The surface that this nanobody covered on its target, a bacterial LAGLIDADG homing endonuclease domain-containing protein, combined strands, nearby helices and a loop bearing a phenylalanine. Every effect on binding described here, like every structure, was a computer prediction rather than a measurement.

Target sequence: MKPTDINLDNPYYAYLFGFIQTDGHLYNNTRDRGRLSIEVNKKDEHILWAFKSLLPFNSSITERVRKTNFSNNHTSVIWRVYDKRFRDYLELWGLPNGCKSELIKTPSCSFSKVDYFRGLIDGDGSLGLTCKGFPFLSFVTSSSHIVVEYIELISQITGKVKTSNRNTRDSIYNIVVYKEDAQKLAKHLYYDGCLALSRKLIKANEVLNWSRPANMRCVTNRKFWTPEEDKYITNHPIESSMKVLGRSRNSIELRLWRLNKQSKQSVTN

Starting nanobody sequence: QLQLVESGGGLVQAGGSMRLSCAASRNIINYLMGWHRQAPGKQRELVAKIEDTKPTYADSVKGRFTISRDNTKNTVYLQMNSLKVEDTAVYYCAALSRSTGEEYWGQGTQVTVSS

This is the structural model for those sequences.
Amino acid sequence: MKPTDINLDNPYYAYLFGFIQTDGHLYNNTRDRGRLSIEVNKKDEHILWAFKSLLPFNSSITERVRKTNFSNNHTSVIWRVYDKRFRDYLELWGLPNGCKSELIKTPSCSFSKVDYFRGLIDGDGSLGLTCKGFPFLSFVTSSSHIVVEYIELISQITGKVKTSNRNTRDSIYNIVVYKEDAQKLAKHLYYDGCLALSRKLIKANEVLNWSRPANMRCVTNRKFWTPEEDKYITNHPIESSMKVLGRSRNSIELRLWRLNKQSKQSVTN
Amino acid sequence: QLQLVESGGGLVQAGGSMRLSCAASRNIINYLMGWHRQAPGKQRELVAKIEDTKPTYADSVKGRFTISRDNTKNTVYLQMNSLKVEDTAVYYCAALSRSTGEEYWGQGTQVTVSS
Repeated sequence: MKPTDINLDNPYYAYLFGFIQTDGHLYNNTRDRGRLSIEVNKKDEHILWAFKSLLPFNSSITERVRKTNFSNNHTSVIWRVYDKRFRDYLELWGLPNGCKSELIKTPSCSFSKVDYFRGLIDGDGSLGLTCKGFPFLSFVTSSSHIVVEYIELISQITGKVKTSNRNTRDSIYNIVVYKEDAQKLAKHLYYDGCLALSRKLIKANEVLNWSRPANMRCVTNRKFWTPEEDKYITNHPIESSMKVLGRSRNSIELRLWRLNKQSKQSVTN
Repeated sequence: QLQLVESGGGLVQAGGSMRLSCAASRNIINYLMGWHRQAPGKQRELVAKIEDTKPTYADSVKGRFTISRDNTKNTVYLQMNSLKVEDTAVYYCAALSRSTGEEYWGQGTQVTVSS
């Protein structure tokens, strides 16, 4: 295999590189000695065999069992590549030895953006249905560079301007899309025939199979009262208002109190 | 690697409520998060755990305690209602890496329920 055959325009290598940036451990003990390792839950072992088959370098896959205080034993599987030529590719792609997670960036070369971000999301993302039963896709990173590129990708796919949430103390960004936007993003990331974690593909199918209910009442997204709702609660008992509007007693009582206060201020007695 | 800091403990009367929080130094998306407790002279026991959105509880706290997580704040919560004197313990936040099976533990926070 020639060096030019391994490049990030190839969907599989772009995905692998994204996965390495989230779940890889680049160990460099002495000059020219080191390794790359990826450790996954036994359920995800299939991805390591795929990675092994993508590279022309010798590598190993071994099991590890640990006792846990949460339940039963935990079994993981570790893929290790000792060949320095692979670490040279990682450096070429923009991941030098000693790079910290907040310092990761998109590749410094041409790359398949969708496949690269699928790799990042399989590592540090989550998707599925919320407890209220509608789709989400979330991704967490400490890299502001990654956030900028990811938000641009989301905006291109959804046709909407996406903004990031304010970071925490450690500059952690959490980017979440919901409902139809999550479906659009999941469709582009987890396309037919892509390399991905099997459990994420299952979750992607759940996201893609969601349909908006015909009479949807999305209480979690409704921050503002409408004039129609205001009129309804002032003309109907609280019990019927709760059922019709899908709002709690406390929410309606607080709104009625505010409307009464506004009316008194407006009349200027 | 992963650091966990508990807060929200203290003194409360029996029948009262208290909310514990656990802030993580890194994202918690790929971790099984949980709360353990250790009463004086007893072994540490699992109180609640949450995998993605699915909680599991010890029988002694079912219906009274609720575990939840907020990935946007990188935080896990334990809402404790109808507290009993038997709930008096040091409460520990814990995380299990789904990938490696490594466990990480907080320093603990004291919860004291007085009668």

Residues were numbered sequentially along each chain, not by an antibody scheme. At the start, binder residues L32, H36, K49, A94, L96 and E103 surrounded F70 of the target loop. The binder's CDR3 also made backbone hydrogen bonds to target N41, R66 and H74, while CDR1 lay against target G123, G125, S126 and V140. Each mutant was made from, and compared with, the best design so far, called the template.

N30K+E103L, with one mutation in CDR1 and one in CDR3, scored below the template. The lysine kept the asparagine's hydrogen bond to the backbone of target G123 and added a salt bridge to target D23. Binder E103 had rested against target T68, N69 and F70 and hydrogen-bonded to N69, whereas leucine touched only F70. This mutant alone could not separate the two effects.

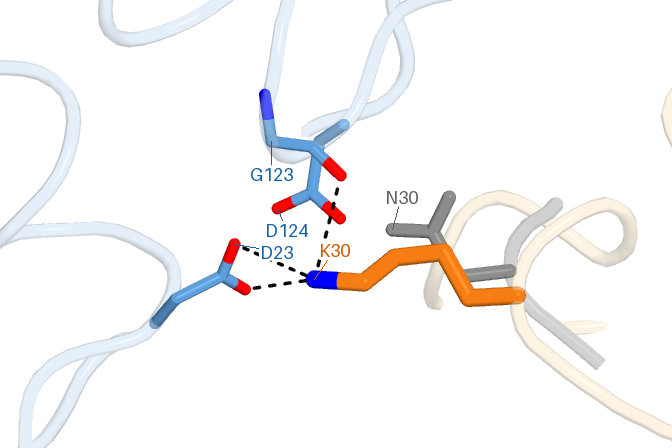
N30K beside target D23, G123 and D124, with the old side chain in gray, the new one in orange and target residues in blue. The close-ups each come from a single predicted structure, whose polar contacts are dashed; the text counts only contacts that most of the models share.

E103L by itself scored far below the template. The binder could not be placed reliably on the target, so there were no new contacts to interpret. A hydrophobic side chain probably suited the polar edge of the loop, at target T68 and N69, poorly. The result also pointed to E103L as the harmful half of the preceding pair.

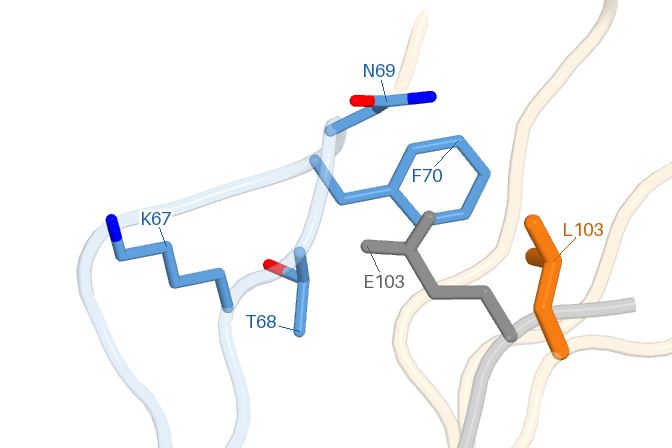
E103L with target loop residues K67, T68, N69 and F70.

N30G, which removed a CDR1 side chain, scored about level with the template and was not kept. Glycine lost the hydrogen bond to target G123 and formed no lasting contact of its own, while binder S99 came to rest on target V40. The asparagine's bond apparently contributed little, as is common when water can offer a similar one.

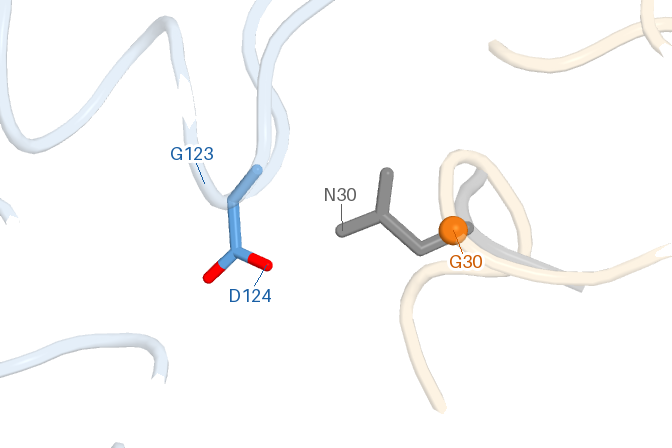
N30G near target G123 and D124.

With E51T in CDR2, the mutant scored below the template. Neither glutamate nor threonine held a consistent contact with the target, and the only gain was again binder S99 against target V40. The contacts did not explain the decline, although a lost negative charge or an altered CDR2 shape might have mattered.

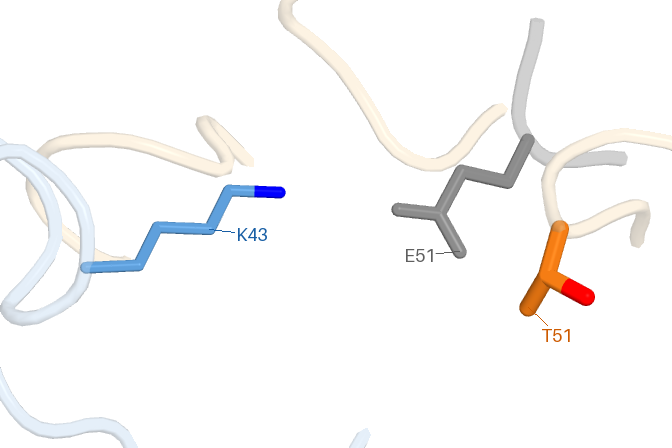
E51T shown with target K43.

T100V, in CDR3, also scored below the template. Valine has nearly the shape of threonine, and it preserved both the packing against target E39 and the backbone hydrogen bond to target R66. It even added a backbone bond to target R64, and binder N27 bonded to target S138. The cost may have come from replacing a hydroxyl with a methyl group among charged neighbours. More contacts did not guarantee a better design.

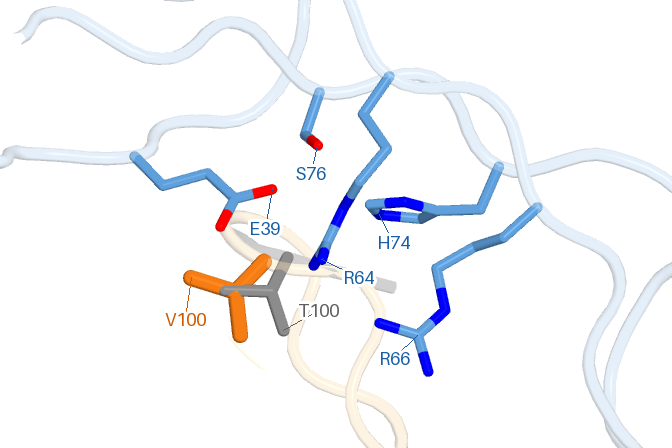
T100V among target E39, R64, R66, H74 and S76.

N30K+L96E scored above the template and took its place. In CDR1, K30 exchanged the bond to target G123 for salt bridges with target D23 and D124 and a hydrogen bond to the backbone of target T22. In CDR3, E96 lay against target T68 and F70 as leucine had, and also hydrogen-bonded to T68. Binder R98 gained contacts too, including a salt bridge to target D44. A positive charge between two aspartates was a plausible source of the gain, but this comparison could not assign the credit.

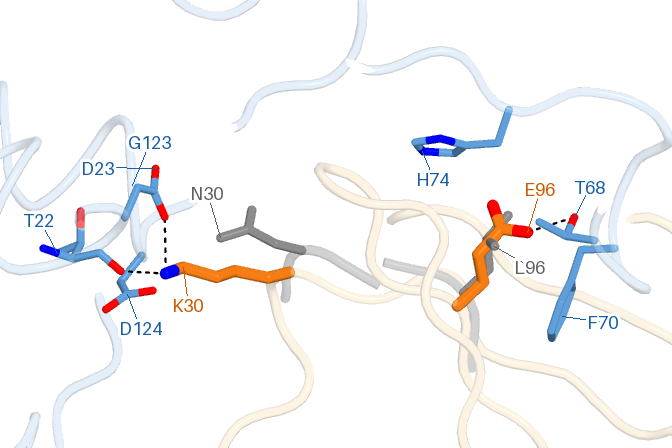
N30K and L96E with target T22, D23, D124, T68 and F70.

Reversing a CDR3 charge with E103K gave a mutant that scored below the new template. Lysine still lay along target T68 and N69 but made none of the glutamate's hydrogen bonds to N69. Elsewhere, binder K49 lost its bond to the backbone of target F70, while the backbone of binder A95 gained one to N69. A long, positive side chain may have been unwelcome beside a stretch of target that already carried R66 and K67.

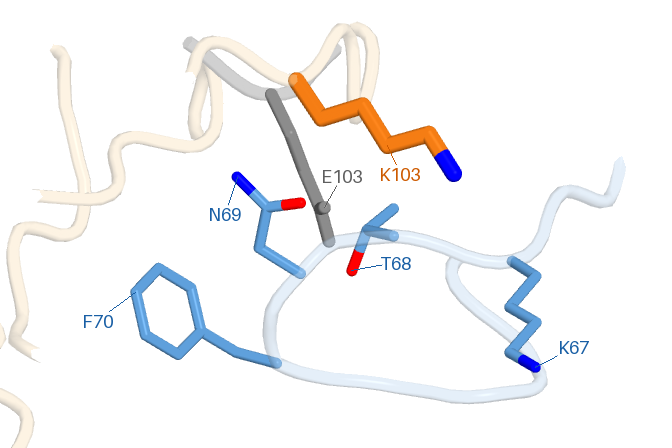
E103K alongside target K67, T68, N69 and F70.

K30H, in CDR1, scored below the template. Histidine hydrogen-bonded to the backbones of target G123 and G125, but the salt bridges to target D23 and D124 disappeared, as did the one between binder R98 and target D44. Histidine is shorter than lysine and mostly uncharged at neutral pH, which suggested that this acidic patch rewarded reach and positive charge more than backbone bonding.

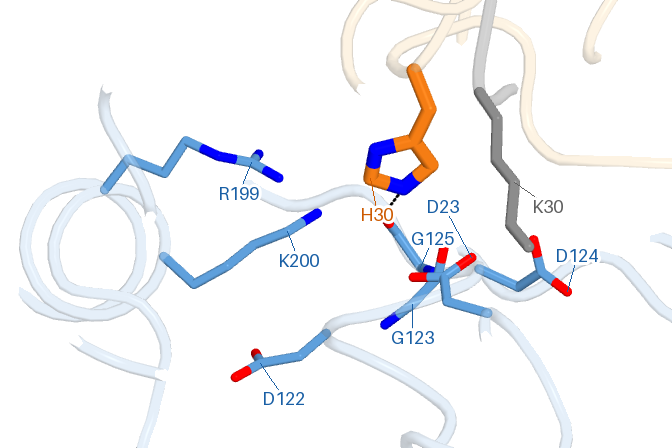
K30H with target D23, G123, D124 and G125.

The CDR2 mutation D52N left the design scoring below the template. Aspartate had only grazed target S126, and asparagine had no stable partner. Binder I29 also came away from S126, and binder R98 lost its packing on target N41 and its salt bridge to target D44, although binder S99 gained a backbone bond to N41. The aspartate's small direct contact hardly explained the result, so its charge perhaps helped to position the binder.

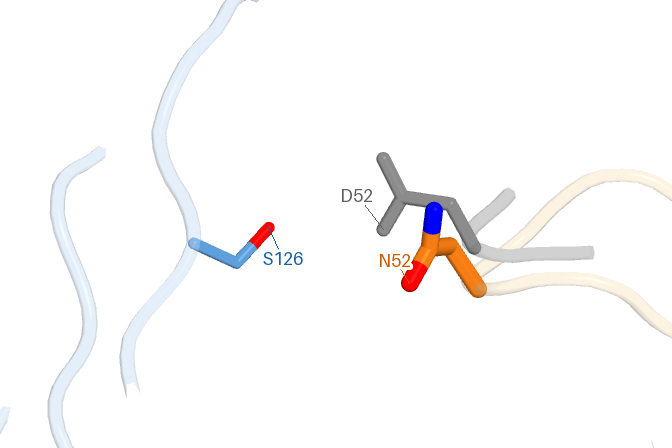
D52N next to target S126.

L32V, in CDR1, scored above the template and was carried forward. Both leucine and valine sat against target F70, and no other contact changed, so the reason was not evident from the contacts. The smaller, beta-branched valine may have fitted the crowded space around the ring more comfortably, or steadied the binder's backbone.

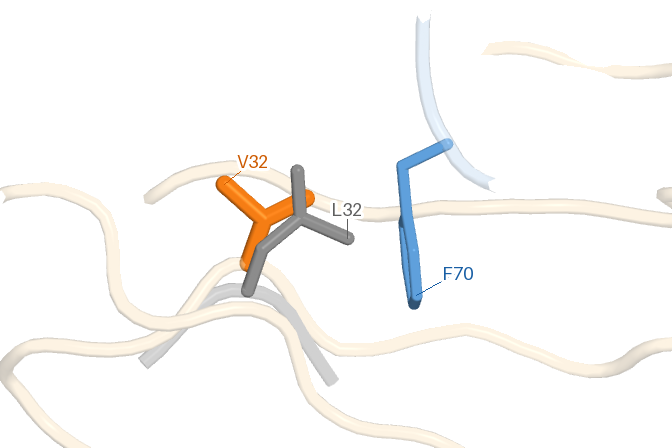
L32V against target F70.

K54D+S97L scored above the template, and both mutations were retained. In CDR2, lysine had made no persistent contact, whereas aspartate formed a salt bridge with K203 on a target helix, and neighbouring binder T53 gained a hydrogen bond to the same lysine. In CDR3, position 97 only brushed target H74, whether serine or leucine. The contacts made the charge reversal the likelier contributor, since it turned a possible repulsion into an attraction, but neither mutation was tested alone.

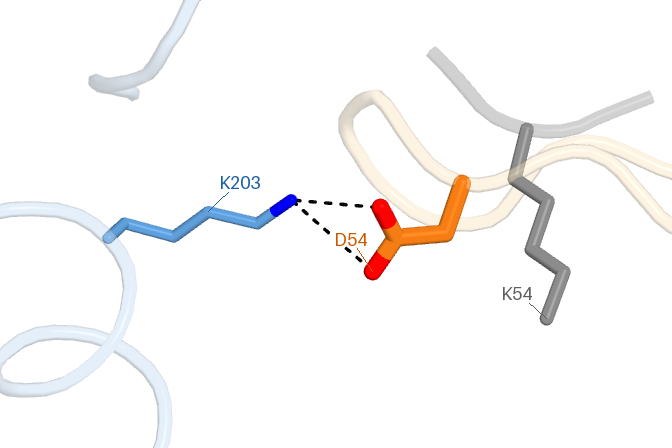
K54D with target K203.

A94L+L97I, both in CDR3, scored much the same as the template, which stayed in place. Alanine had touched target F70, and the larger leucine reached target N69 as well. Isoleucine at 97 remained at the fringe of target H74. Binder L46 joined the packing around F70, and the backbone of binder S99 bonded to target S76. There seemed to be room for more bulk at 94, but no clear reward for it in this pair.

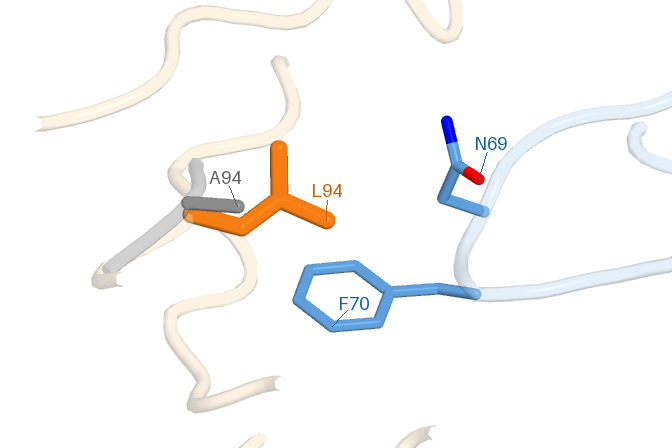
A94L beside target N69 and F70.

R98L, in CDR3, scored on a par with the template and was not adopted. Leucine kept the backbone hydrogen bonds to target N41 and H74 and still leaned on N41. It gave up the salt bridge to target D44 and the packing on target R199, but also removed a positive charge from beside that arginine. These changes may have cancelled, or the backbone may have done most of the work here.

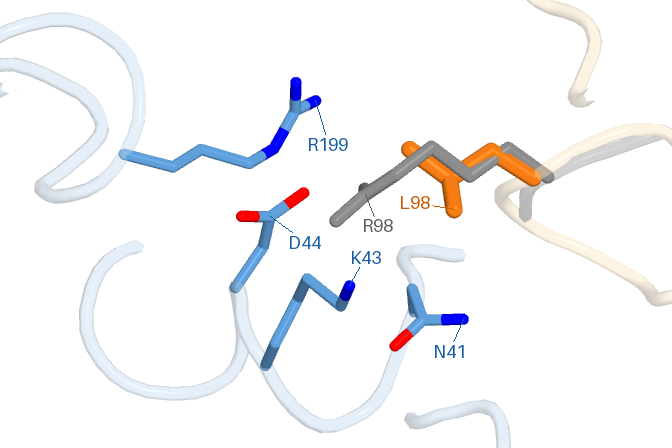
R98L among target N41, K43, D44 and R199.

E96L+R98L likewise scored neither clearly above nor below the template and was set aside. L98 behaved as before, while L96 lost the hydrogen bond to target T68 but stayed against T68 and F70. Because R98L alone had changed little, that bond appeared dispensable. This indirectly favored K30 as the main contributor in N30K+L96E, although the template had changed since then.

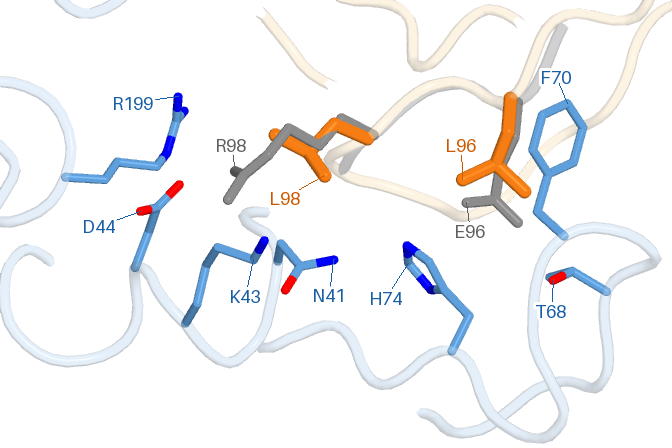
E96L and R98L with target N41, D44, T68, F70, H74 and R199.

With E103N in CDR3, the mutant scored above the template and replaced it. Asparagine stayed against target T68 and N69, without the glutamate's hydrogen bonds to N69 or its contact with F70. Around it, binder L46 met F70, binder A94 met N69 and the backbone of binder A95 bonded to N69, while binder K49 lost its bond to the F70 backbone. E103K had produced several of the same shifts and had fared worse, so they were not a sufficient explanation. Taken together, the variants suggested that a compact, neutral, polar side chain suited this loop best, and that the glutamate's hydrogen bonds were not essential.

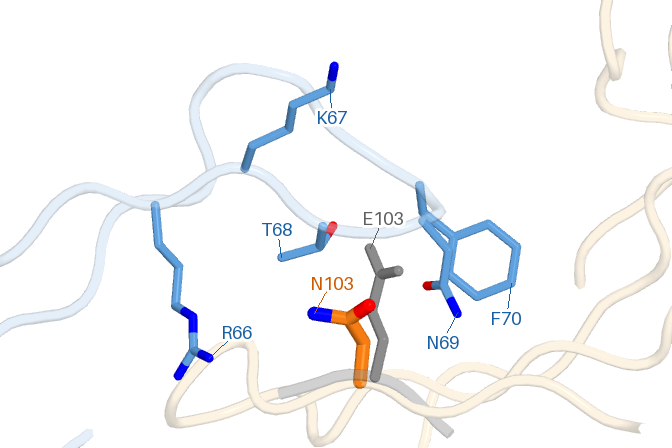
E103N alongside target R66, K67, T68, N69 and F70.

D52A+D54E, both in CDR2, scored far below the template. Binder D52 had by then been hydrogen-bonded to target S126, and binder D54 paired with target K203. The mutant docked differently, with A52 merely skimming target S138 and V140, and E54 lying on target F136 and bonding to target Y178. Keeping a negative charge at 54 was thus not enough to preserve the arrangement. The missing carboxylate at 52, the longer side chain at 54, or both could have been responsible.

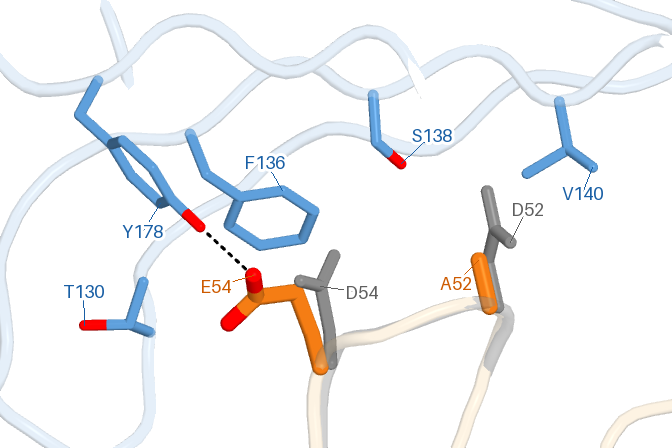
D52A and D54E, with the old binder laid onto the new pose, near target F136, S138, V140 and Y178.

S99W, in CDR3, scored far below the template as well. Serine had sat against target V40, and tryptophan covered target E39 in addition. However, binder I29, E96 and R98 lost their packing on target S126, H74 and N41, respectively. New links from binder E51 to target K43 and from binder W105 to target N69 did not compensate. The bulky ring probably kept CDR3 from settling closely on the target strands.

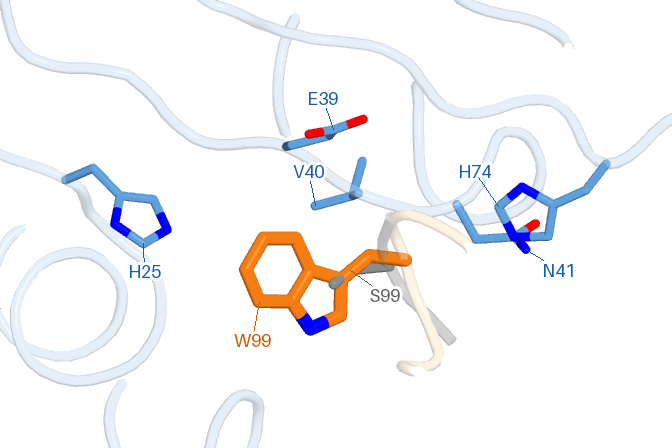
S99W among target H25, E39, V40, N41 and H74.

The best design overall was the template that emerged from E103N. It carried N30K+L32V+K54D+L96E+S97L+E103N, scored far above the starting nanobody and had a confidently predicted interface.

Final nanobody sequence: QLQLVESGGGLVQAGGSMRLSCAASRNIIKYVMGWHRQAPGKQRELVAKIEDTDPTYADSVKGRFTISRDNTKNTVYLQMNSLKVEDTAVYYCAAELRSTGENYWGQGTQVTVSS

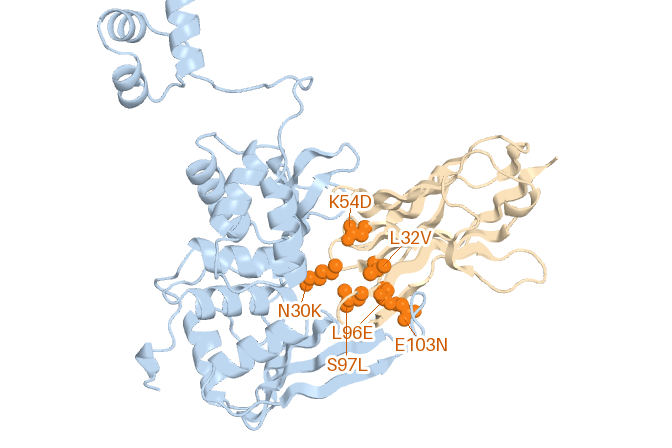
The whole final complex, with the target in pale blue, the binder in pale orange and the side chains that differ from the start as orange spheres.

The predictions favored a binder that enclosed the target's T68 to F70 loop and matched the charges on its helices. Binder V32, L46, K49, A94 and E96 surrounded target F70, while binder H36, A95, Y104 and W105 held target N69. Around this loop, valine was preferred to leucine at binder position 32, a compact polar asparagine did best at 103, and either glutamate or leucine served at 96. On the helices, target D23 and D124 were best met by lysine at binder position 30. Target K203 paired with aspartate at 54, and a second aspartate at 52 faced target S126. Along the strands, CDR3 hydrogen-bonded through its backbone, tolerating arginine or leucine at 98 and favoring the small, polar serine and threonine at 99 and 100.

The binder changes to avoid, for predicted binding, were leucine or lysine at 103, a bulky ring at 99, valine at 100, histidine in place of lysine at 30, and loss of the acidic side chains at 51 and 52. Across the series, a side chain's fit to the local charge, polarity and space was a better guide than the number of contacts it added.